Shaping a minibinder against a dinoflagellate SET domain protein

A tryptophan sat on a helix of the target, a SET domain-containing protein from Dinophyceae, in a site it shared with valines, prolines and several lysines. Facing it was a minibinder of 70 residues. Every structure and outcome here was predicted by computer, and none was tested at the bench.

The target sequence was: MAKGVHLVRSAAMKKQKQQSLKRSKPSDVQVRESTLRGAGNGLFAVSDFARGTLLPVPYKGRQLTLAQFKQLKDFRWCFQVQEGNCWAVDGKMLKVGNPLRWVNGARSPSQLRRVNVVGIKLEDGKAWYVTTKPVTAGSEFIIDYGPGYWKAYDEHWAKPERLRLKVKNLREALRAAQAKKGTAKKQEQLQEMLEDALDELDNSL

The starting binder was: MPKKLSELSEPEQHNIAFNIYMKVQKAREKNGVKPMTDEEIDKFGEDLLKLPVDEIVKNLDTLVQEYVKR

Here is the predicted structure of the unmutated complex.
Amino acid sequence: MAKGVHLVRSAAMKKQKQQSLKRSKPSDVQVRESTLRGAGNGLFAVSDFARGTLLPVPYKGRQLTLAQFKQLKDFRWCFQVQEGNCWAVDGKMLKVGNPLRWVNGARSPSQLRRVNVVGIKLEDGKAWYVTTKPVTAGSEFIIDYGPGYWKAYDEHWAKPERLRLKVKNLREALRAAQAKKGTAKKQEQLQEMLEDALDELDNSL
Amino acid sequence: MPKKLSELSEPEQHNIAFNIYMKVQKAREKNGVKPMTDEEIDKFGEDLLKLPVDEIVKNLDTLVQEYVKR
Repeated sequence: MAKGVHLVRSAAMKKQKQQSLKRSKPSDVQVRESTLRGAGNGLFAVSDFARGTLLPVPYKGRQLTLAQFKQLKDFRWCFQVQEGNCWAVDGKMLKVGNPLRWVNGARSPSQLRRVNVVGIKLEDGKAWYVTTKPVTAGSEFIIDYGPGYWKAYDEHWAKPERLRLKVKNLREALRAAQAKKGTAKKQEQLQEMLEDALDELDNSL
Repeated sequence: MPKKLSELSEPEQHNIAFNIYMKVQKAREKNGVKPMTDEEIDKFGEDLLKLPVDEIVKNLDTLVQEYVKR
């Protein structure tokens, strides 16, 4: 499988504009159940954020060279930085120090309209999230990861999970058909579908 | 029956641990102590998860200072 673009890219910002950004405190954000269907948890504003406000900390995690990133199996938590030898920051294992890992990405058109933060690289060489519009207290922070991230997510994570569910459902259907002594044609059809799904699952791993 | 931090929901675990982590980092910075390494941060999280929540709240200042010395 090719590792495509799956990182949220940061754009460098001029030093003068960076100095005008507002700051927030750790207590200004909170993890709660996401408003996005199937996303699990998300990061929320506890207080009002004006436009141009930095979230409390940069995207923290293990710094990876390009070579290390290419060998990484689970890249879902990586943020592309491109600072010196650091090509990406992997936030998977650093749960306590990185609330930004909880910020969910928009995918559907309605979710994209909710995007309210963007990743930027500041002069400290680190990736920060900054609000692109006012965010009222209680609102979820949502970012646009970009289509490259979602393509890689679908190929490496969503497709295997979908195939596992398909196999489970086909096994249940086959067992039900066998228990009711369904027609030989029906049982044969289900068995072929199951074998095809198992082959597809194996190819996706 | 005192609940341990690990017995709270994942959001509650994160929200409590993150705020304490930031207090520790600010205290270390103020005292000229270098930031915790990734390994130290992982251990810090594991240690917190084992503690009763009411003990964390009651002893917060002492707990923060303990990690400044480490």

That tryptophan was W102, and E10 and H14 on the binder's first helix lay against it. Along the same helix, P11 and N15 met the target strand around V31, F18 and M22 touched target P26, and A17 and Y21 reached target V96. The second helix placed I41 and F44 against target L94 and V96. Each step made substitutions in the best binder so far, called the parent.

The first step combined N15L with A17F, and the modelled interaction got much weaker. Binder N15 had hydrogen-bonded to the backbone of target V31, while A17 had rested on target V96. The variant had no reliable placement. Leucine cannot form that bond and phenylalanine needs far more room than alanine, so either could have been responsible.

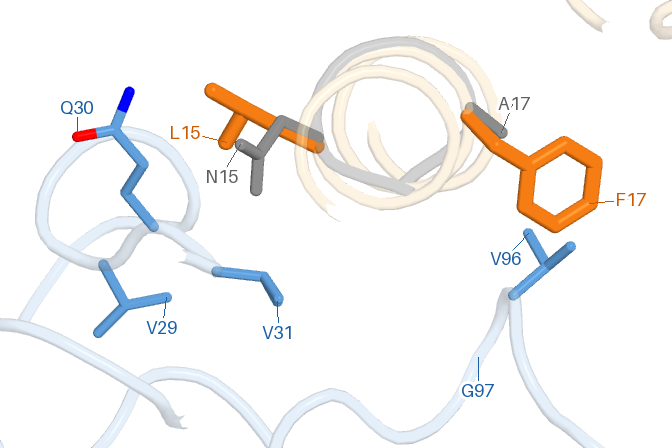
N15L and A17F are overlaid on the parent's pose near target V31 and V96, with old side chains gray, new ones orange and target residues blue. Throughout, dashed lines are the polar contacts of just the one model drawn; some don't hold up in repeat predictions, and the text doesn't count them.

P11E with N15Q was predicted to be very harmful. Binder P11 had touched target V31, R32 and N41, but now the binder could not be positioned with confidence. Glutamine kept the amide of N15, though its extra carbon may have put that group out of register with the target backbone.

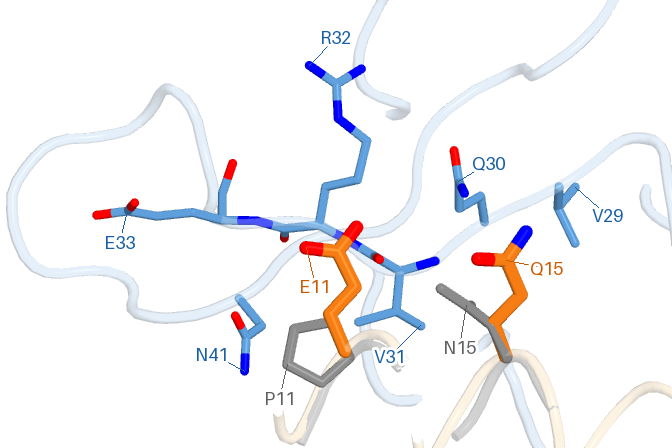
P11E and N15Q are laid onto the parent's pose beside target V31, R32 and N41.

Next came Y21L and M22E, which were predicted to boost binding. Binder L21 stayed on target V96 but gave up the tyrosine's hydrogen bond to target K60, which formed a salt bridge with binder D38 instead. Where M22 had simply leaned on target P26 and V57, E22 kept the proline contact and hydrogen-bonded to both the backbone and side chain of target S27. A carboxylate suits such neighboring donors, which may explain the gain, although the substitutions were not tested apart. Both were carried forward.

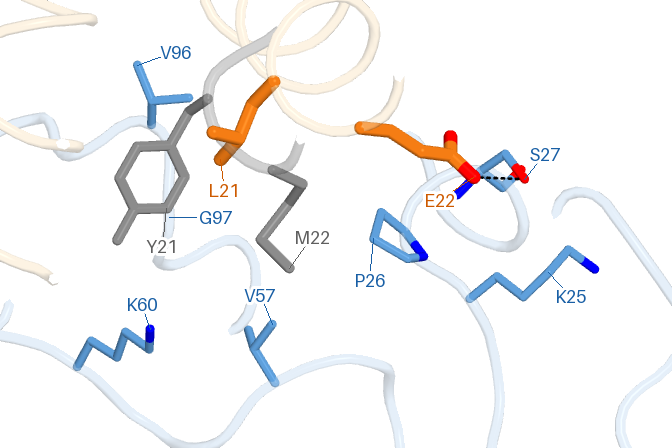
Y21L and M22E appear with target P26, S27, K60 and V96.

On this new parent, P11K with N15V gave what was expected to be a much weaker binder. Both original residues had touched target V31, and no dependable pose emerged without them. Valine cannot replace the asparagine's hydrogen bond, and its branching is also poorly suited to a helix.

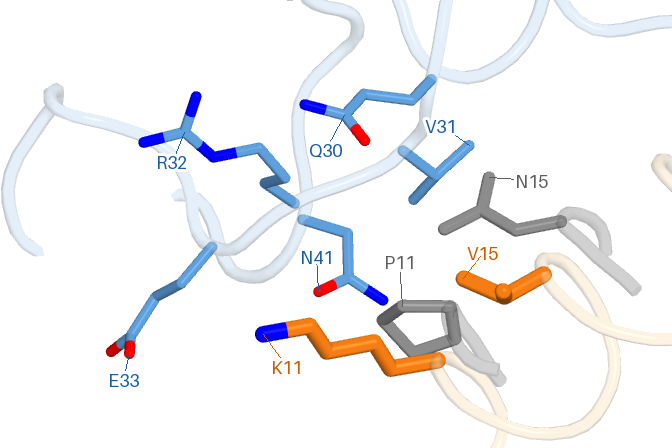
P11K and N15V are shown by target Q30, V31 and N41.

With H14F, F18L and I41L together, the modelled interaction got stronger. Binder F14 kept the histidine's contacts with target V31, P99 and W102 and added L94, K95, V96 and R101. Binder L18 remained against target P26 and P99, exchanging G97 for V29, while position 41 moved from target V96, its partner in the parent, to K60. Better nonpolar fit was a plausible cause, but no single substitution could take the credit. All three entered the parent.

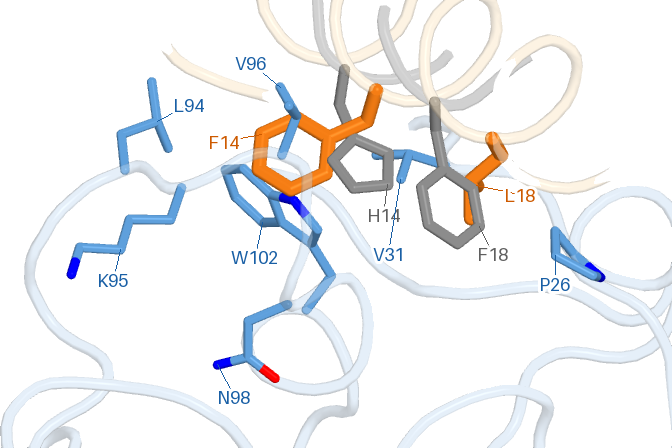
H14F and F18L are seen among target P26, V31, V96 and W102.

The pair P11D and E22R was predicted to diminish binding sharply, and it left the binder's placement uncertain. Arginine could not accept the hydrogen bonds that E22 had taken from target S27, and it would bring positive charge near target K25. Removing P11 from target V31 and N41 may have added to the cost.

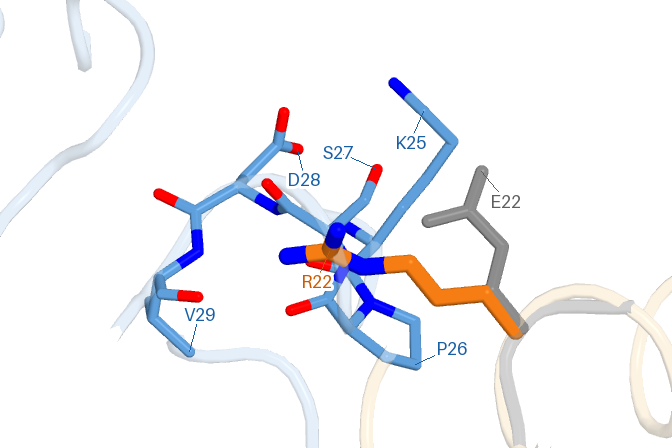
E22R is superimposed on the parent's pose near target K25, P26 and S27.

A step with P11V, F14Y and Q25M made the modelled interaction weaker. Binder V11 retained target V31 but lost N41, and M25 touched target P26 just as the glutamine had. Binder Y14 gained hydrogen bonds to the backbone of target L94 and K95, while a salt bridge between binder D42 and target K95 disappeared. New hydrogen bonds evidently did not guarantee a better design.

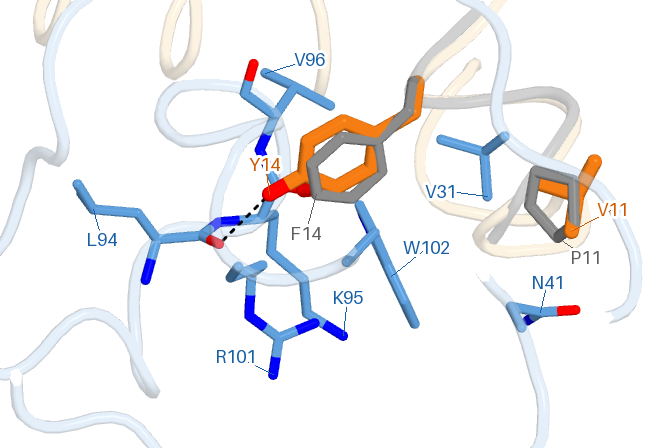
F14Y and P11V are drawn with target V31, N41, L94 and K95.

L18V and D38I were predicted to do considerable harm. In the parent, L18 had nestled against target P26, V29 and P99, and D38 had touched target K60 while pairing with K126. The variant gave no trustworthy pose. A shorter side chain at 18 might have left a gap, and isoleucine offered the lysines no opposite charge.

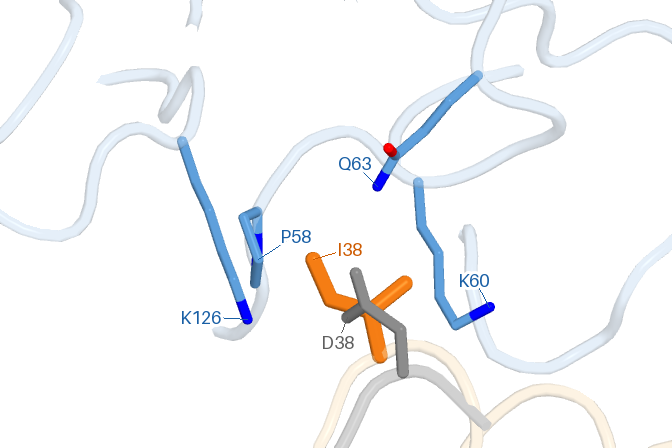
D38I is placed on the parent's pose beside target K60, Q63 and K126.

After F14V and N15D, the design was expected to be a far weaker binder. Of the phenylalanine's partners, V14 kept only target V31 and W102, and D15 made no lasting contact at all. Aspartate matches asparagine in size but lacks its hydrogen bond donor, which suggested that the backbone of target V31 needed a donor here.

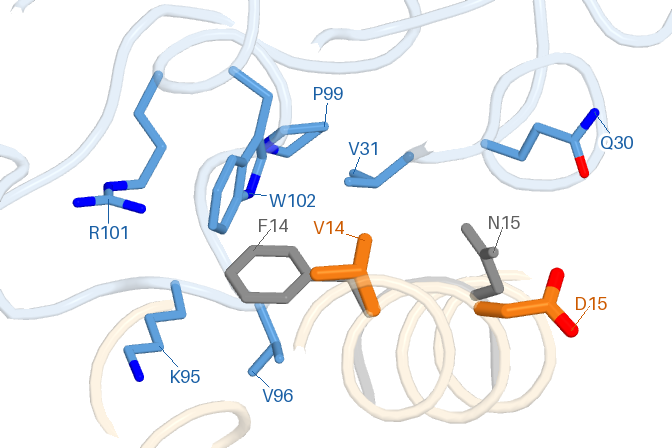
F14V and N15D face target Q30, V31, P99 and W102.

Pairing E22Y with G45L greatly weakened the modelled interaction, and no convincing arrangement of the complex remained. Tyrosine probably could not reproduce the glutamate's bonds to target S27. Binder G45 had only grazed target V96, but a leucine there might have crowded that loop.

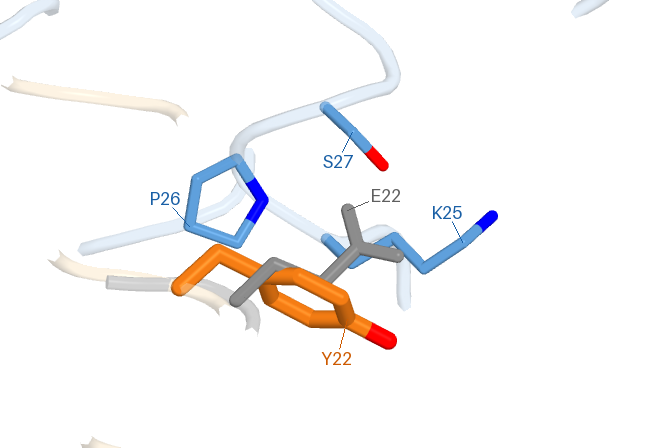
E22Y is shown alongside target K25, P26 and S27.

P11M, together with a return to histidine through F14H, was predicted to diminish binding greatly. Binder M11 kept target V31 and traded N41 for R32. Binder H14 hydrogen-bonded to target W102 but lost much of the phenylalanine's reach, including target V31 and P99, and binder N15 slipped off target Q30. The helix may have sat less snugly along the target strand.

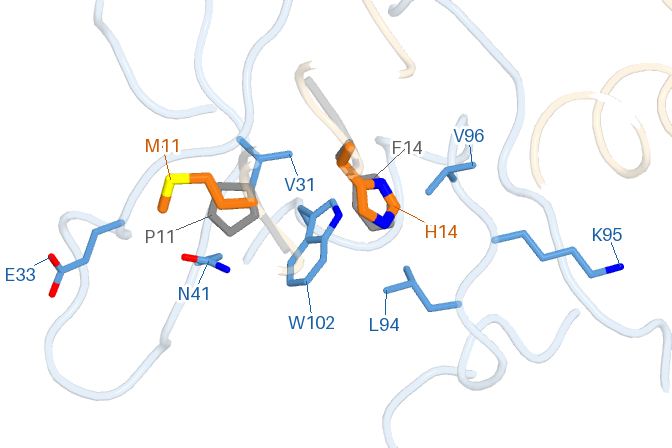
F14H and P11M appear near target V31, N41, V96 and W102.

Then came F14A with L41Y, a combination predicted to be helpful. Binder A14 touched only target V31, whereas Y41 kept the leucine's contact with target K60 and added V57. Binder E10 left target L94 and gained a hydrogen bond to N41 and a salt bridge with K95, which lost its pairing with binder D38's neighbor on the second helix, D42. Binder D38 gained a hydrogen bond to target Q63. These new contacts may have outweighed the lost ring, so a large residue at 14 was apparently dispensable in this setting. The variant became the parent.

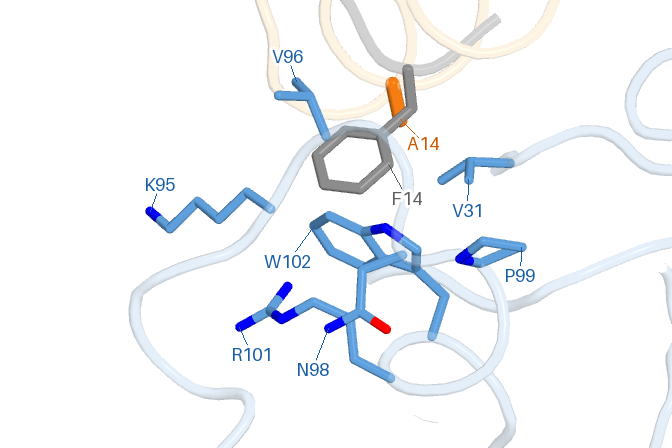
F14A is viewed with target V31, K95, P99 and W102.

With E10M and E22A, the modelled interaction became much weaker. Binder M10 still lay against target K95 and W102, and A22 against target P26 and S27. Gone, however, were the salt bridge to target K95 and the hydrogen bonds to N41 and S27. Nonpolar contact seemed a poor replacement for at least one of these carboxylates.

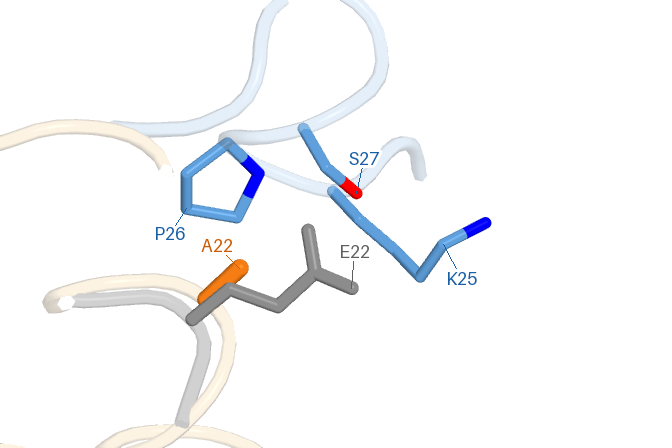
E22A sits beside target K25, P26 and S27.

Q25I and G45S were predicted to be harmless, leaving binding about the same. Binder I25 touched target P26 as the glutamine had, and S45 turned a glancing contact with target V96 into a hydrogen bond to its backbone. That bond brought no clear benefit, and the parent was retained.

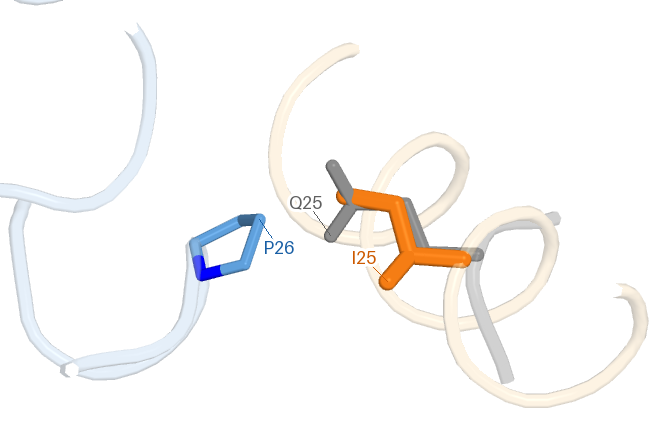
Q25I is shown next to target P26.

The variant carrying A14Y and L21M was expected to be a much weaker binder. Its Y14 reached beyond target V31 to V96 and P99, but M21 lost the leucine's contacts with target P26 and G97 and only brushed V96. The whole binder shifted. Although its D42 gained a salt bridge with target K60, N15 no longer nestled against target V31, D38 lost target Q63, and Y41 lost target V57. Added bulk at 14 may have displaced the helices, though the methionine could also have contributed.

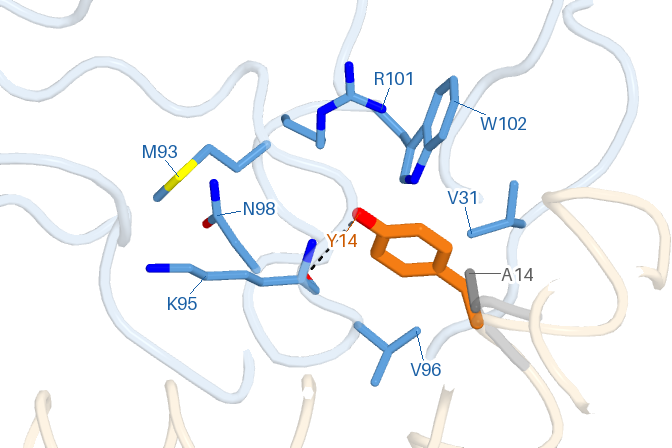
A14Y is drawn among target V31, K95, V96 and W102.

The best design was therefore the one produced by F14A and L41Y. It differed from the start by H14A, F18L, Y21L, M22E and I41Y, had a confidently modelled interface, and was expected to be a far stronger binder.

Its sequence was: MPKKLSELSEPEQANIALNILEKVQKAREKNGVKPMTDEEYDKFGEDLLKLPVDEIVKNLDTLVQEYVKR

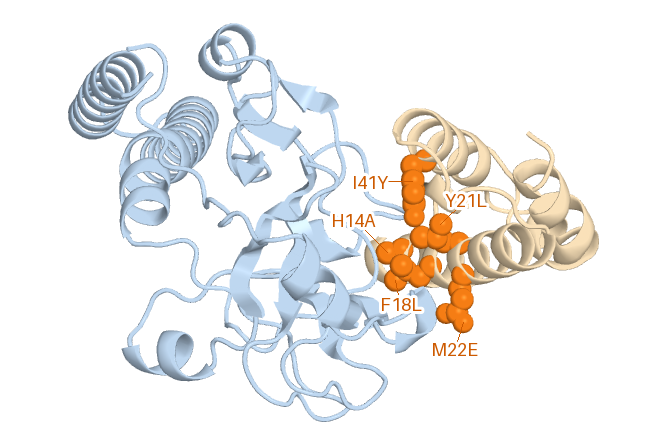
The whole final complex shows the target in pale blue and the binder in pale orange, with side chains changed from the start as orange spheres.

So what did this target want? Since substitutions always came in groups, the answers were inferences. The predictions favored polar anchors along the binder's first helix: asparagine at 15 for the backbone of target V31, glutamate at 22 for target S27, and glutamate at 10 for target N41 and K95. Between them they favored compact nonpolar residues, with P11 on target V31, A17 on target V96, and L18 and L21 around target P26. Position 14 followed no simple size rule, as both phenylalanine and alanine appeared in improved designs. On the second helix, they favored aspartate at 38 for target K60, Q63 and K126, and tyrosine at 41 against target V57 and K60.

The changes to avoid were replacing binder P11, N15 or E22, which accompanied weaker predicted binding every time, and exchanging the acids that faced target lysines for nonpolar side chains. Above all, the predictions favored keeping those anchors seated over adding contacts at any one position.